The target is 6,7-dimethyl-8-ribityllumazine synthase.

Target sequence: MVLMVNLGFVIAEFNRDITYMMEKVAEEHAEFLGATVKYKIVVPGVFDMPLAVKKLLEKDDVDAVVTIGCVIEGETEHDEIVVHNAARKIADLALQYDKPVTLGISGPGMTRLQAQERVDYGKRAVEAAVKMVKRLKALEE

Starting antibody Fv, numbered sequentially along each chain: VH: QVQLVQSGAEVKKPGSSVKVSCKASGYTFNDYAISWVRQAPGQGLEWIGGINVKRGVTNYNAKFQGRVTITVDKSTTTAYMELSSLRSEDTAVYFCARLIYSIPIDGMDVWGQGTTVTVSS VL: DIQMTQSPSSLSASVGDRVTITCKASQSIYSELAWYQQKPGKAPKFLIYAASSLQSGVPDRFSGSGSGTDFTLTISSLQPEDFATYFCQQDDSYPLTFGQGTKLEIK

Predicted structure:
């Protein structure tokens, strides 16, 4: 039997030129792994991700959520605090809903050139999400 | 029975390209990925890349990115790997293999017989 | 990329011996490890998946163990047809990578 993994994507609109590329690379890798991207939600920025993550985790046909975002140094005051607070809340949501949520967020503290060179962070987050679903399924058996 | 049959040996000059075919039979070709692996003489195994047959999406080892193209022809259930700008260090046996993604089995469960590619002046 | 290191690189043994081959990953790969057997001039043969599960048709004298970074392939009573080169392979992350191989020779 072939395991089908259904993913939800939460994508930040902030720095969309970079997050669009991250999204496309991530989606391509999901397709390679035989996973399906069932839902996509675009949110204004990384700070706005937790509510969207929650909504996707509530869906019975979502096995994991992948976040895709880009935070370039100097674009917001307290970049590191904003990213850490979002990541912490997202980790809490993964535990609350008992489903993996992976972070494909470049930054904080990156230049624009560095972020452009790291569009594969989304791909890696997809790879981790699929593996987590498989590993958690293996524990239930 | 599940089988992968590859094209015959090739002798190539440096700078040229080689295209190896891999004919699949005995299973639903669309349901699996095809992986390509090479083995230089007396050496270990090196993953080149793979293709999800159903989706048509490739994944390449960065070492080969820009020189390798993996394709499929679903009507003939045949996968192809083309390697360009050949060098003498590309001399190897090239294998195709069926790649399984399912639980509990993960791995390359069926392999082609191998295609020897020799690159010499 | 995840590096896979096998030891020993070669091993001499007699029919009936118990042999072990080890494989070490450069980072945790959980149980995402496969073992392959390759005879000269032949394609690799899939032996073990998920570190410890035998592929259909593989004799039960073969066993695999380990998780995280350290893995072992054991042949409990070596047979003449077991003389071959053995490879481990991680399937935790792409690119897929192999150990350098362990050649098992008749003593």
């Amino acid at each position: 039997m072939v395991l089908m993994v259904n993913l939800g994507f939460v994508i930040a609109e902030f720095n969309r030129d970079i997050t669009y590329m991250m999204e496309k690379v991530a989606e391509e890798h999901a397709e390679f792994l035989g996973a399906t991207v069932k839902y996509k939600i675009v949110v204004p920025g990384v700070f706005d991700m937790p509510l969207a993550v929650k909504k996707l985790l509530e869906k019975d046909d979502v096995d994991a959520v992948v976040t895709i975002g880009c935070v370039i140094e100097g674009e917001t005051e307290h970049d590191e605090i904003v990213v850490h607070n979002a990541a912490r809340k997202i980790a809490d949501l993964a535990l609350q809903y008992d489903k993996p949520v992976t972070l494909g967020i470049s930054g904080p503290g990156m230049t624009r050139l560095q972020a452009q060179e790291r569009v594969d962070y989304g791909k890696r987050a997809v790879e981790a999400a699929v593996k987590m679903v498989k590993r958690l399924k293996a524990l239930e058996e | 029975q599940v089988q992968l049959v590859q094209s015959g040996a090739e002798v190539k000059k440096p700078g040229s390209s080689v295209k190896v075919s891999c004919k699949a039979s005995g299973y639903t070709f669309n349901d699996y990925a095809i992986s390509w692996v090479r083995q230089a003489p007396g050496q270990g195994l090196e993953w080149i890349g793979g293709i999800n047959v159903k989706r048509g999406v490739t994944n390449y080892n960065a070492k080969f990115q820009g020189r390798v193209t993996i394709t499929v022809d679903k009507s003939t259930t045949t996968a192809y790997m083309e390697l360009s700008s050949l060098r003498s260090e590309d001399t190897a046996v090239y294998f195709c293999a069926r790649l399984i993604y399912s639980i509990p089995i993960d791995g390359m469960d069926v392999w082609g017989q191998g295609t020897t590619v020799t690159v010499s002046s | 990329d995840i590096q896979m290191t096998q030891s020993p690189s070669s091993l001499s043994a007699s029919v009936g011996d118990r042999v072990t081959i080890t494989c070490k990953a450069s980072q945790s790969i959980y149980s995402e490890l496969a073992w392959y057997q390759q005879k000269p001039g032949k394609a690799p043969k899939f032996l073990i998946y998920a570190a410890s599960s035998l592929q259909s048709g593989v004799p039960d004298r073969f066993s695999g163990s380990g998780s995280g970074t350290d893995f072992t392939l054991t042949i409990s009573s070596l047979q003449p047809e077991d003389f071959a080169t053995y490879f481990c392979q991680q399937d935790d992350s792409y690119p897929l990578t192999f150990g350098q191989g362990t050649k098992l020779e008749i003593k």

All structures and effects described here are computed predictions, not measurements.

Is the heavy-chain Asn52→Phe variant predicted to gain or lose affinity compared with the starting design?

Result: It is predicted to lose a great deal. In CDR-H2, Asn52 rests against target Phe32 and hydrogen-bonds to its backbone. Phenylalanine cannot form that bond and may be too bulky for the space, but the variant cannot be placed reliably on the target, so the cause is uncertain. The starting design remains the running best.

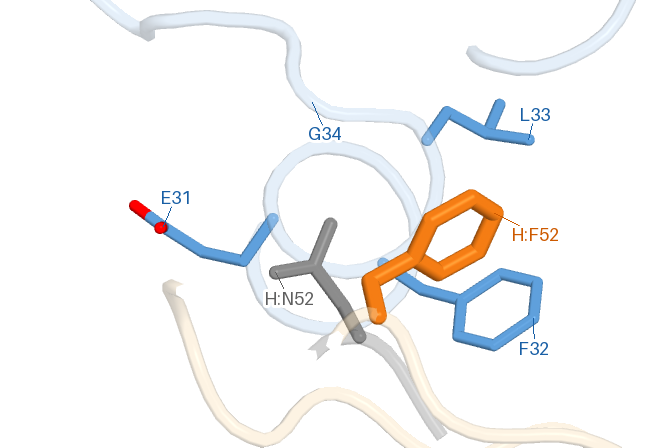
Heavy-chain Asn52→Phe is laid onto the earlier design's pose, with the old side chain gray, the new one orange, and target Glu31, Phe32, Leu33 and Gly34 blue. Only one of the repeated predictions is pictured each time, with dashes for its possible hydrogen bonds; the text counts only contacts that most of the models share.

What's the likely effect of heavy-chain Ala33→Ile?

Result: A large predicted gain in binding. Alanine at this CDR-H1 position makes no lasting contact, whereas the longer, branched isoleucine reaches the hydrophobic target residues Val2 and Phe32. Heavy-chain Asp31 and Tyr101 also gain backbone-to-backbone hydrogen bonds with target Val2 and Met1, respectively, and heavy-chain Tyr32 settles against Met1. Although Tyr101 gives up a backbone hydrogen bond to target Lys134, securing the target's N-terminus appears to outweigh that. The replacement is carried forward.

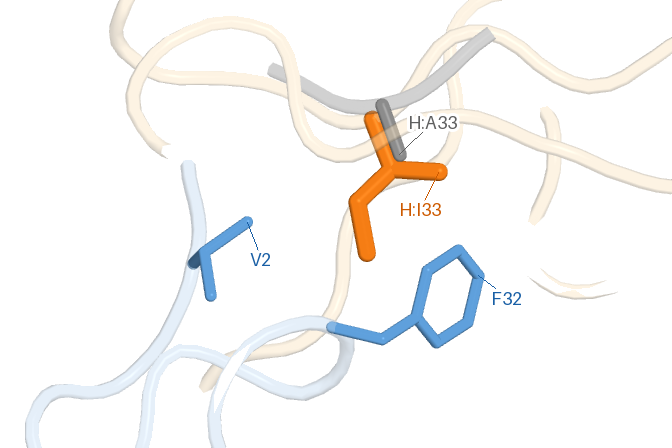
Heavy-chain Ala33→Ile is shown with target Val2 and Phe32.

Is the light-chain Glu32→Asp variant predicted to be a poorer binder than the running best?

Result: No, it is predicted to be a better one. Glutamate in CDR-L1 touches target Arg135 and forms a salt bridge with it. Aspartate keeps the salt bridge while also lying against target Lys131 and pairing with its charge. The shorter acid seems better placed between these basic residues, which sit about a helical turn apart. Elsewhere, the backbone of heavy-chain Ser102 gains a hydrogen bond to target Lys134, and light-chain Tyr30 loses contact with target Arg135. This variant becomes the running best.

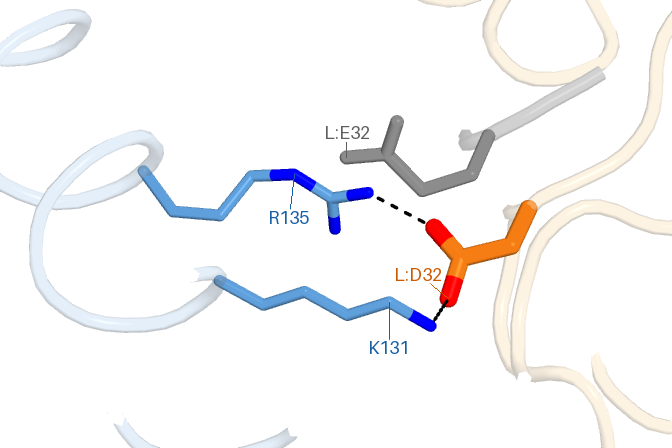
Light-chain Glu32→Asp is shown with target Lys131 and Arg135.

Does heavy-chain Asn59→Ser raise or lower predicted affinity compared with the running best?

Result: It raises predicted affinity. Both asparagine and serine at this CDR-H2 position lie against target Phe32, so the contacts do not explain the gain. The smaller polar side chain may simply fit more easily beside the ring. Serine is kept.

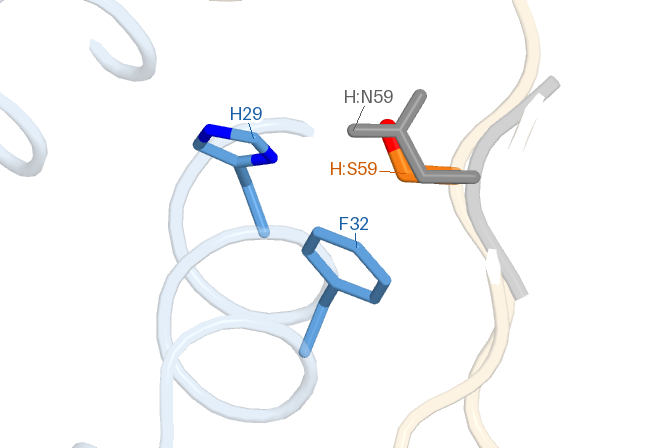
Heavy-chain Asn59→Ser is shown with target His29 and Phe32.

What's the likely effect of heavy-chain Tyr101→Arg?

Result: No real change in binding is expected. Tyr101, in CDR-H3, lies against target Leu33, Val130, Lys131 and Lys134, and arginine trades those contacts for one with target Val2. With either residue, the backbone hydrogen-bonds to the backbone of target Met1 and Leu3. The variant also adds backbone hydrogen bonds from heavy-chain Ser102 to target Met1 and from heavy-chain Ile105 to target Lys134, which may make up for the missing ring. The running best keeps tyrosine.

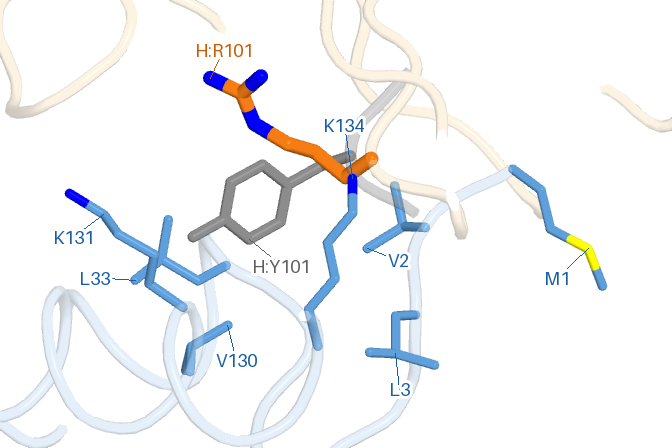
Heavy-chain Tyr101→Arg is shown with target Met1, Val2, Leu3, Leu33, Val130, Lys131 and Lys134.

Is the heavy-chain Tyr32→Ile variant expected to be a poorer binder than the running best?

Result: Yes, it is predicted to bind less well. This CDR-H1 tyrosine rests on target Met1, while isoleucine finds no stable partner. Heavy-chain Asp31 and Tyr101 lose their backbone bonds to target Val2 and Met1, and heavy-chain Ile33 loses contact with Val2. A new hydrogen bond from heavy-chain Asn52 to the backbone of target Glu31 does not compensate. The broad ring probably helps hold the target's N-terminus where its other partners can reach it. Tyrosine stays.

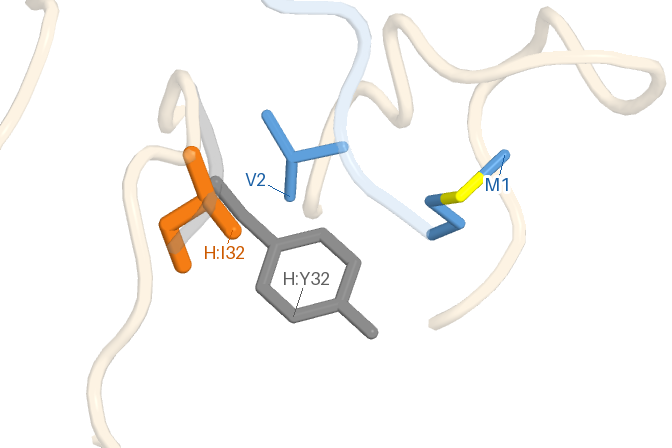
Heavy-chain Tyr32→Ile is shown with target Met1 and Val2.

Does the heavy-chain Ser59→Met variant gain or lose modelled affinity relative to the running best?

Result: It loses modelled affinity. Methionine keeps serine's contact with target Phe32 and extends to target His29, and heavy-chain Asn52 gains a hydrogen bond to the backbone of target Glu31. These added contacts do not account for the loss, though confining a long, flexible side chain may cost more than it returns. The running best is unchanged after this round.

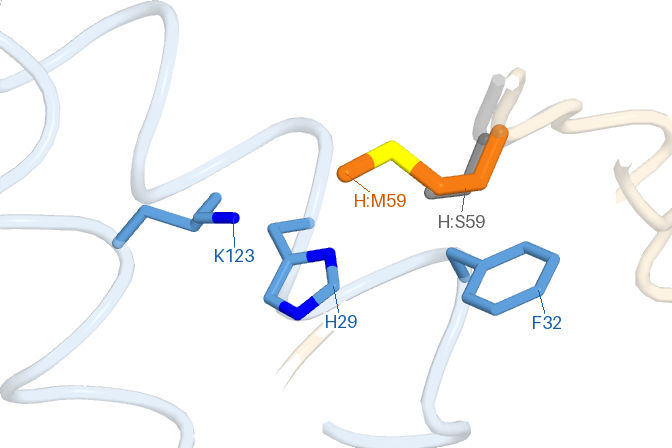
Heavy-chain Ser59→Met is shown with target His29, Phe32 and Lys123.

What is heavy-chain Asn52→Leu likely to do?

Result: Predicted binding stays about the same. Leucine gives up asparagine's hydrogen bond to the backbone of target Phe32, but still touches that residue and also reaches target Val2. Heavy-chain Tyr101 gains contact with Val2 too, while heavy-chain Arg55 loses its bond to the backbone of target Gly34. Hydrophobic contact apparently can stand in for the polar bond. That suggests phenylalanine's difficulty here lies in size or shape, although its round uses an earlier design. Asparagine is retained.

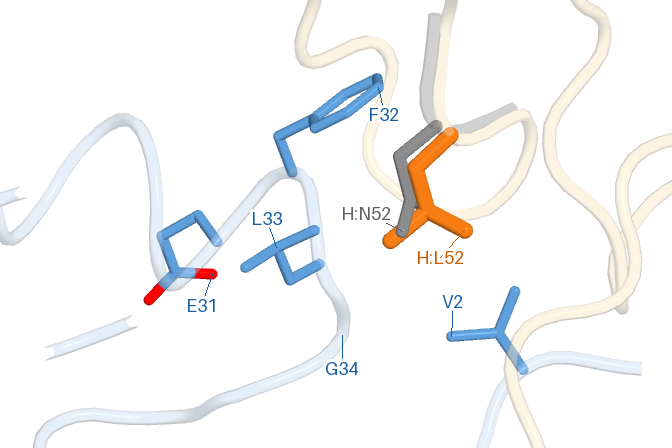
Heavy-chain Asn52→Leu is shown with target Val2, Glu31, Phe32, Leu33 and Gly34.

Is the heavy-chain Thr58→Ser variant predicted to be a poorer binder than the running best?

Result: No, it is predicted to be equivalent. Either residue at this CDR-H2 position only grazes target Phe32, so threonine's extra methyl group probably contributes little to the interface. The replacement is not carried forward.

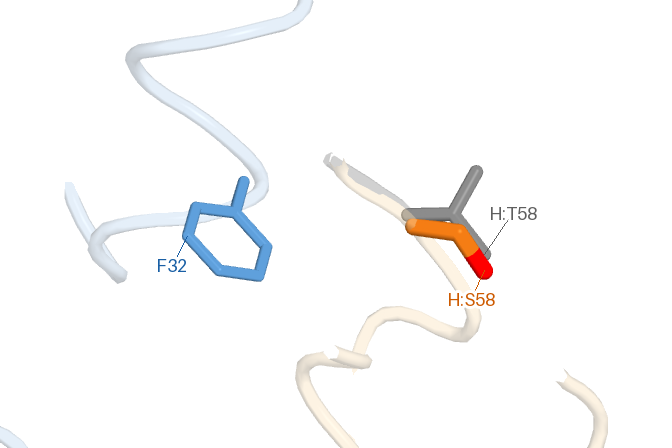
Heavy-chain Thr58→Ser is shown with target Phe32.

Does the light-chain Asp91→Gln variant gain or lose predicted affinity compared with the running best?

Result: Neither; predicted affinity is conserved. Asp91, in CDR-L3, holds target Lys131 through a salt bridge and a backbone hydrogen bond. Neutral glutamine makes no persistent contact, and light-chain Asp32 also stops resting against that lysine. The contacts alone would suggest a loss, but light-chain Asp32 and heavy-chain Asp106 also pair with Lys131 in the running best and may be enough to balance its charge. Asp91 stays.

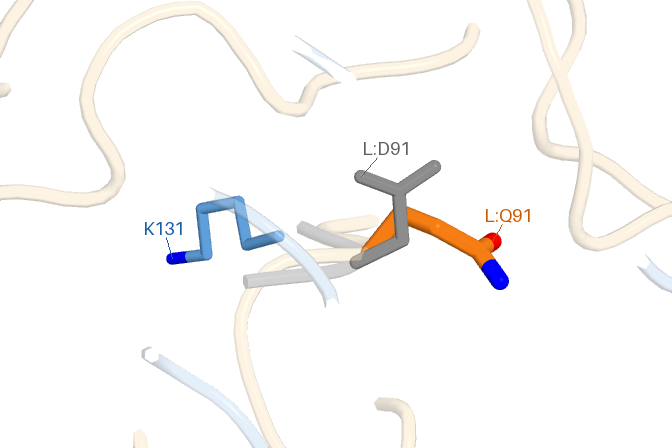
Light-chain Asp91→Gln is shown with target Lys131.

What's the likely effect of heavy-chain Ser59→Tyr?

Result: Likely no real change in computed binding. Serine touches only target Phe32, whereas tyrosine also reaches target His29 and Lys123, and heavy-chain Asn52 gains a hydrogen bond to the backbone of target Glu31. Since tyrosine matches serine while asparagine and methionine fall short, neither size nor added contact explains this position. A shared hydroxyl group could matter, but no hydrogen bond from it is seen. The running best keeps serine.

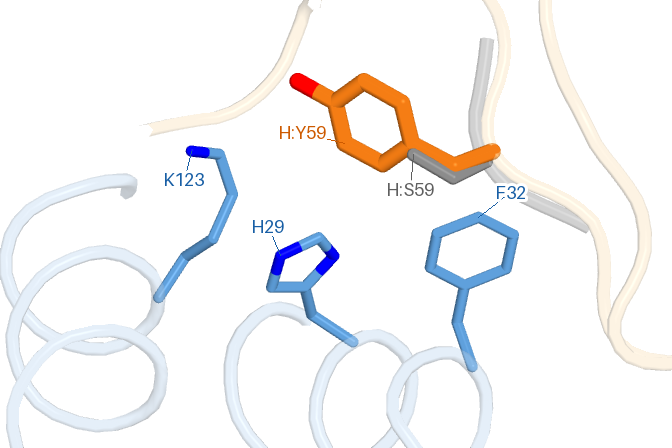
Heavy-chain Ser59→Tyr is shown with target His29, Phe32 and Lys123.

Is the heavy-chain Val57→Phe variant expected to be a poorer binder than the running best?

Result: No, it is expected to bind about equally well. Valine in CDR-H2 already lies against target Glu31 and Phe32. Phenylalanine keeps those contacts and adds target Glu28, and heavy-chain Asn52 again picks up a bond to the Glu31 backbone. There seems to be room for the ring, but a nonpolar group may gain little beside an acidic residue. Valine is retained.

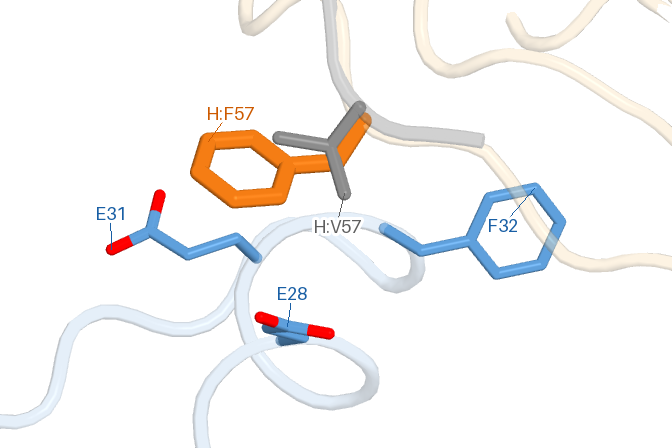
Heavy-chain Val57→Phe is shown with target Glu28, Glu31 and Phe32.

Does light-chain Asp32→Phe raise or lower predicted affinity compared with the running best?

Result: It lowers predicted affinity sharply. Aspartate's salt bridges to target Lys131 and Arg135 disappear, leaving an uncharged ring leaning on Arg135. The effect spreads across the interface: heavy-chain Asp31 loses its backbone bond to target Val2, and heavy-chain Tyr32 and Ile33 lose contact with target Met1 and Val2, respectively. Putting bulk in place of charge may shift the antibody enough to release the target's N-terminus. Aspartate stays.

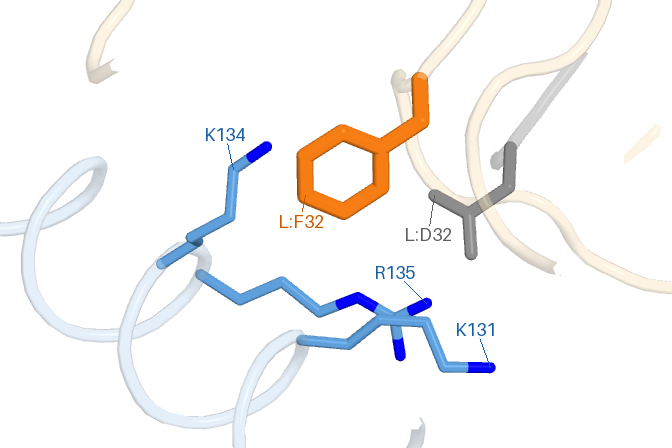
Light-chain Asp32→Phe is shown with target Lys131, Lys134 and Arg135.

What's the likely effect of heavy-chain Arg55→Tyr?

Result: A predicted loss in binding. From CDR-H2, arginine forms a salt bridge with target Glu31 and hydrogen-bonds to target Thr36 and to the backbones of target Glu31, Gly34 and Ala35. Tyrosine merely rests against Gly34. An acid beside exposed loop backbone seems well matched to arginine's positively charged tip, which donates hydrogen bonds in several directions as a tyrosine hydroxyl cannot. The running best keeps arginine.

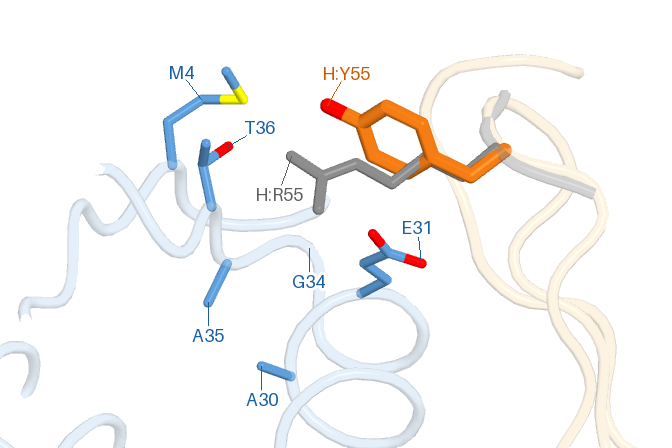
Heavy-chain Arg55→Tyr is shown with target Met4, Ala30, Glu31, Gly34, Ala35 and Thr36.

Which design comes out best overall?

It is the one carrying heavy-chain Ala33→Ile + heavy-chain Asn59→Ser + light-chain Glu32→Asp. It is predicted to bind far better than the starting design, and its interface is modelled with confidence.

Final sequence: VH: QVQLVQSGAEVKKPGSSVKVSCKASGYTFNDYIISWVRQAPGQGLEWIGGINVKRGVTSYNAKFQGRVTITVDKSTTTAYMELSSLRSEDTAVYFCARLIYSIPIDGMDVWGQGTTVTVSS VL: DIQMTQSPSSLSASVGDRVTITCKASQSIYSDLAWYQQKPGKAPKFLIYAASSLQSGVPDRFSGSGSGTDFTLTISSLQPEDFATYFCQQDDSYPLTFGQGTKLEIK

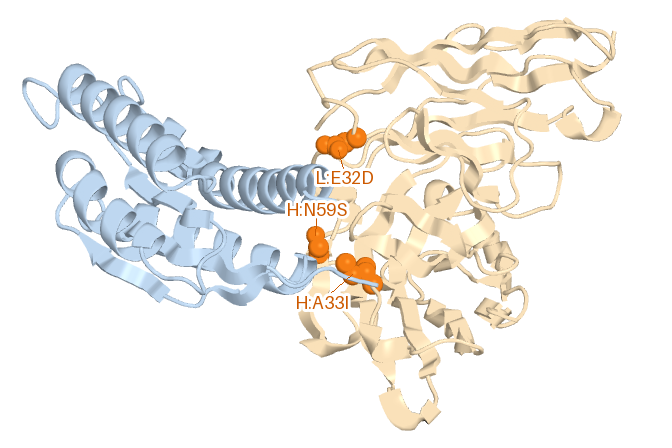
The whole final complex is shown with the target pale blue, the binder pale orange and the side chains that differ from the start as orange spheres.

What does this target want from a binder?

The predictions favor hydrophobic cover for target Phe32 together with a hold on the target's N-terminus. Isoleucine at heavy-chain 33 bridges the two, while the ring of heavy-chain Tyr32 supports target Met1 and the backbones of heavy-chain Asp31 and Tyr101 supply hydrogen bonds. Heavy-chain Ile103 and light-chain Tyr94 add further packing, though neither is tested by replacement.

They also favor matched charges: a short acid at light-chain 32 for target Lys131 and Arg135, and arginine at heavy-chain 55 for target Glu31 and the nearby loop. Around target Phe32 there is more latitude, with serine or tyrosine at heavy-chain 59, asparagine or leucine at 52, and valine or phenylalanine at 57. Heavy-chain Ser58, heavy-chain Arg101 and light-chain Gln91 are each tolerated singly, without predicted benefit.

The predictions argue most strongly against phenylalanine at heavy-chain 52 or light-chain 32, and also against isoleucine at heavy-chain 32, tyrosine at heavy-chain 55 and methionine at heavy-chain 59. Reaching out to target Glu28, His29 or Lys123 with larger side chains brings no predicted gain in these rounds.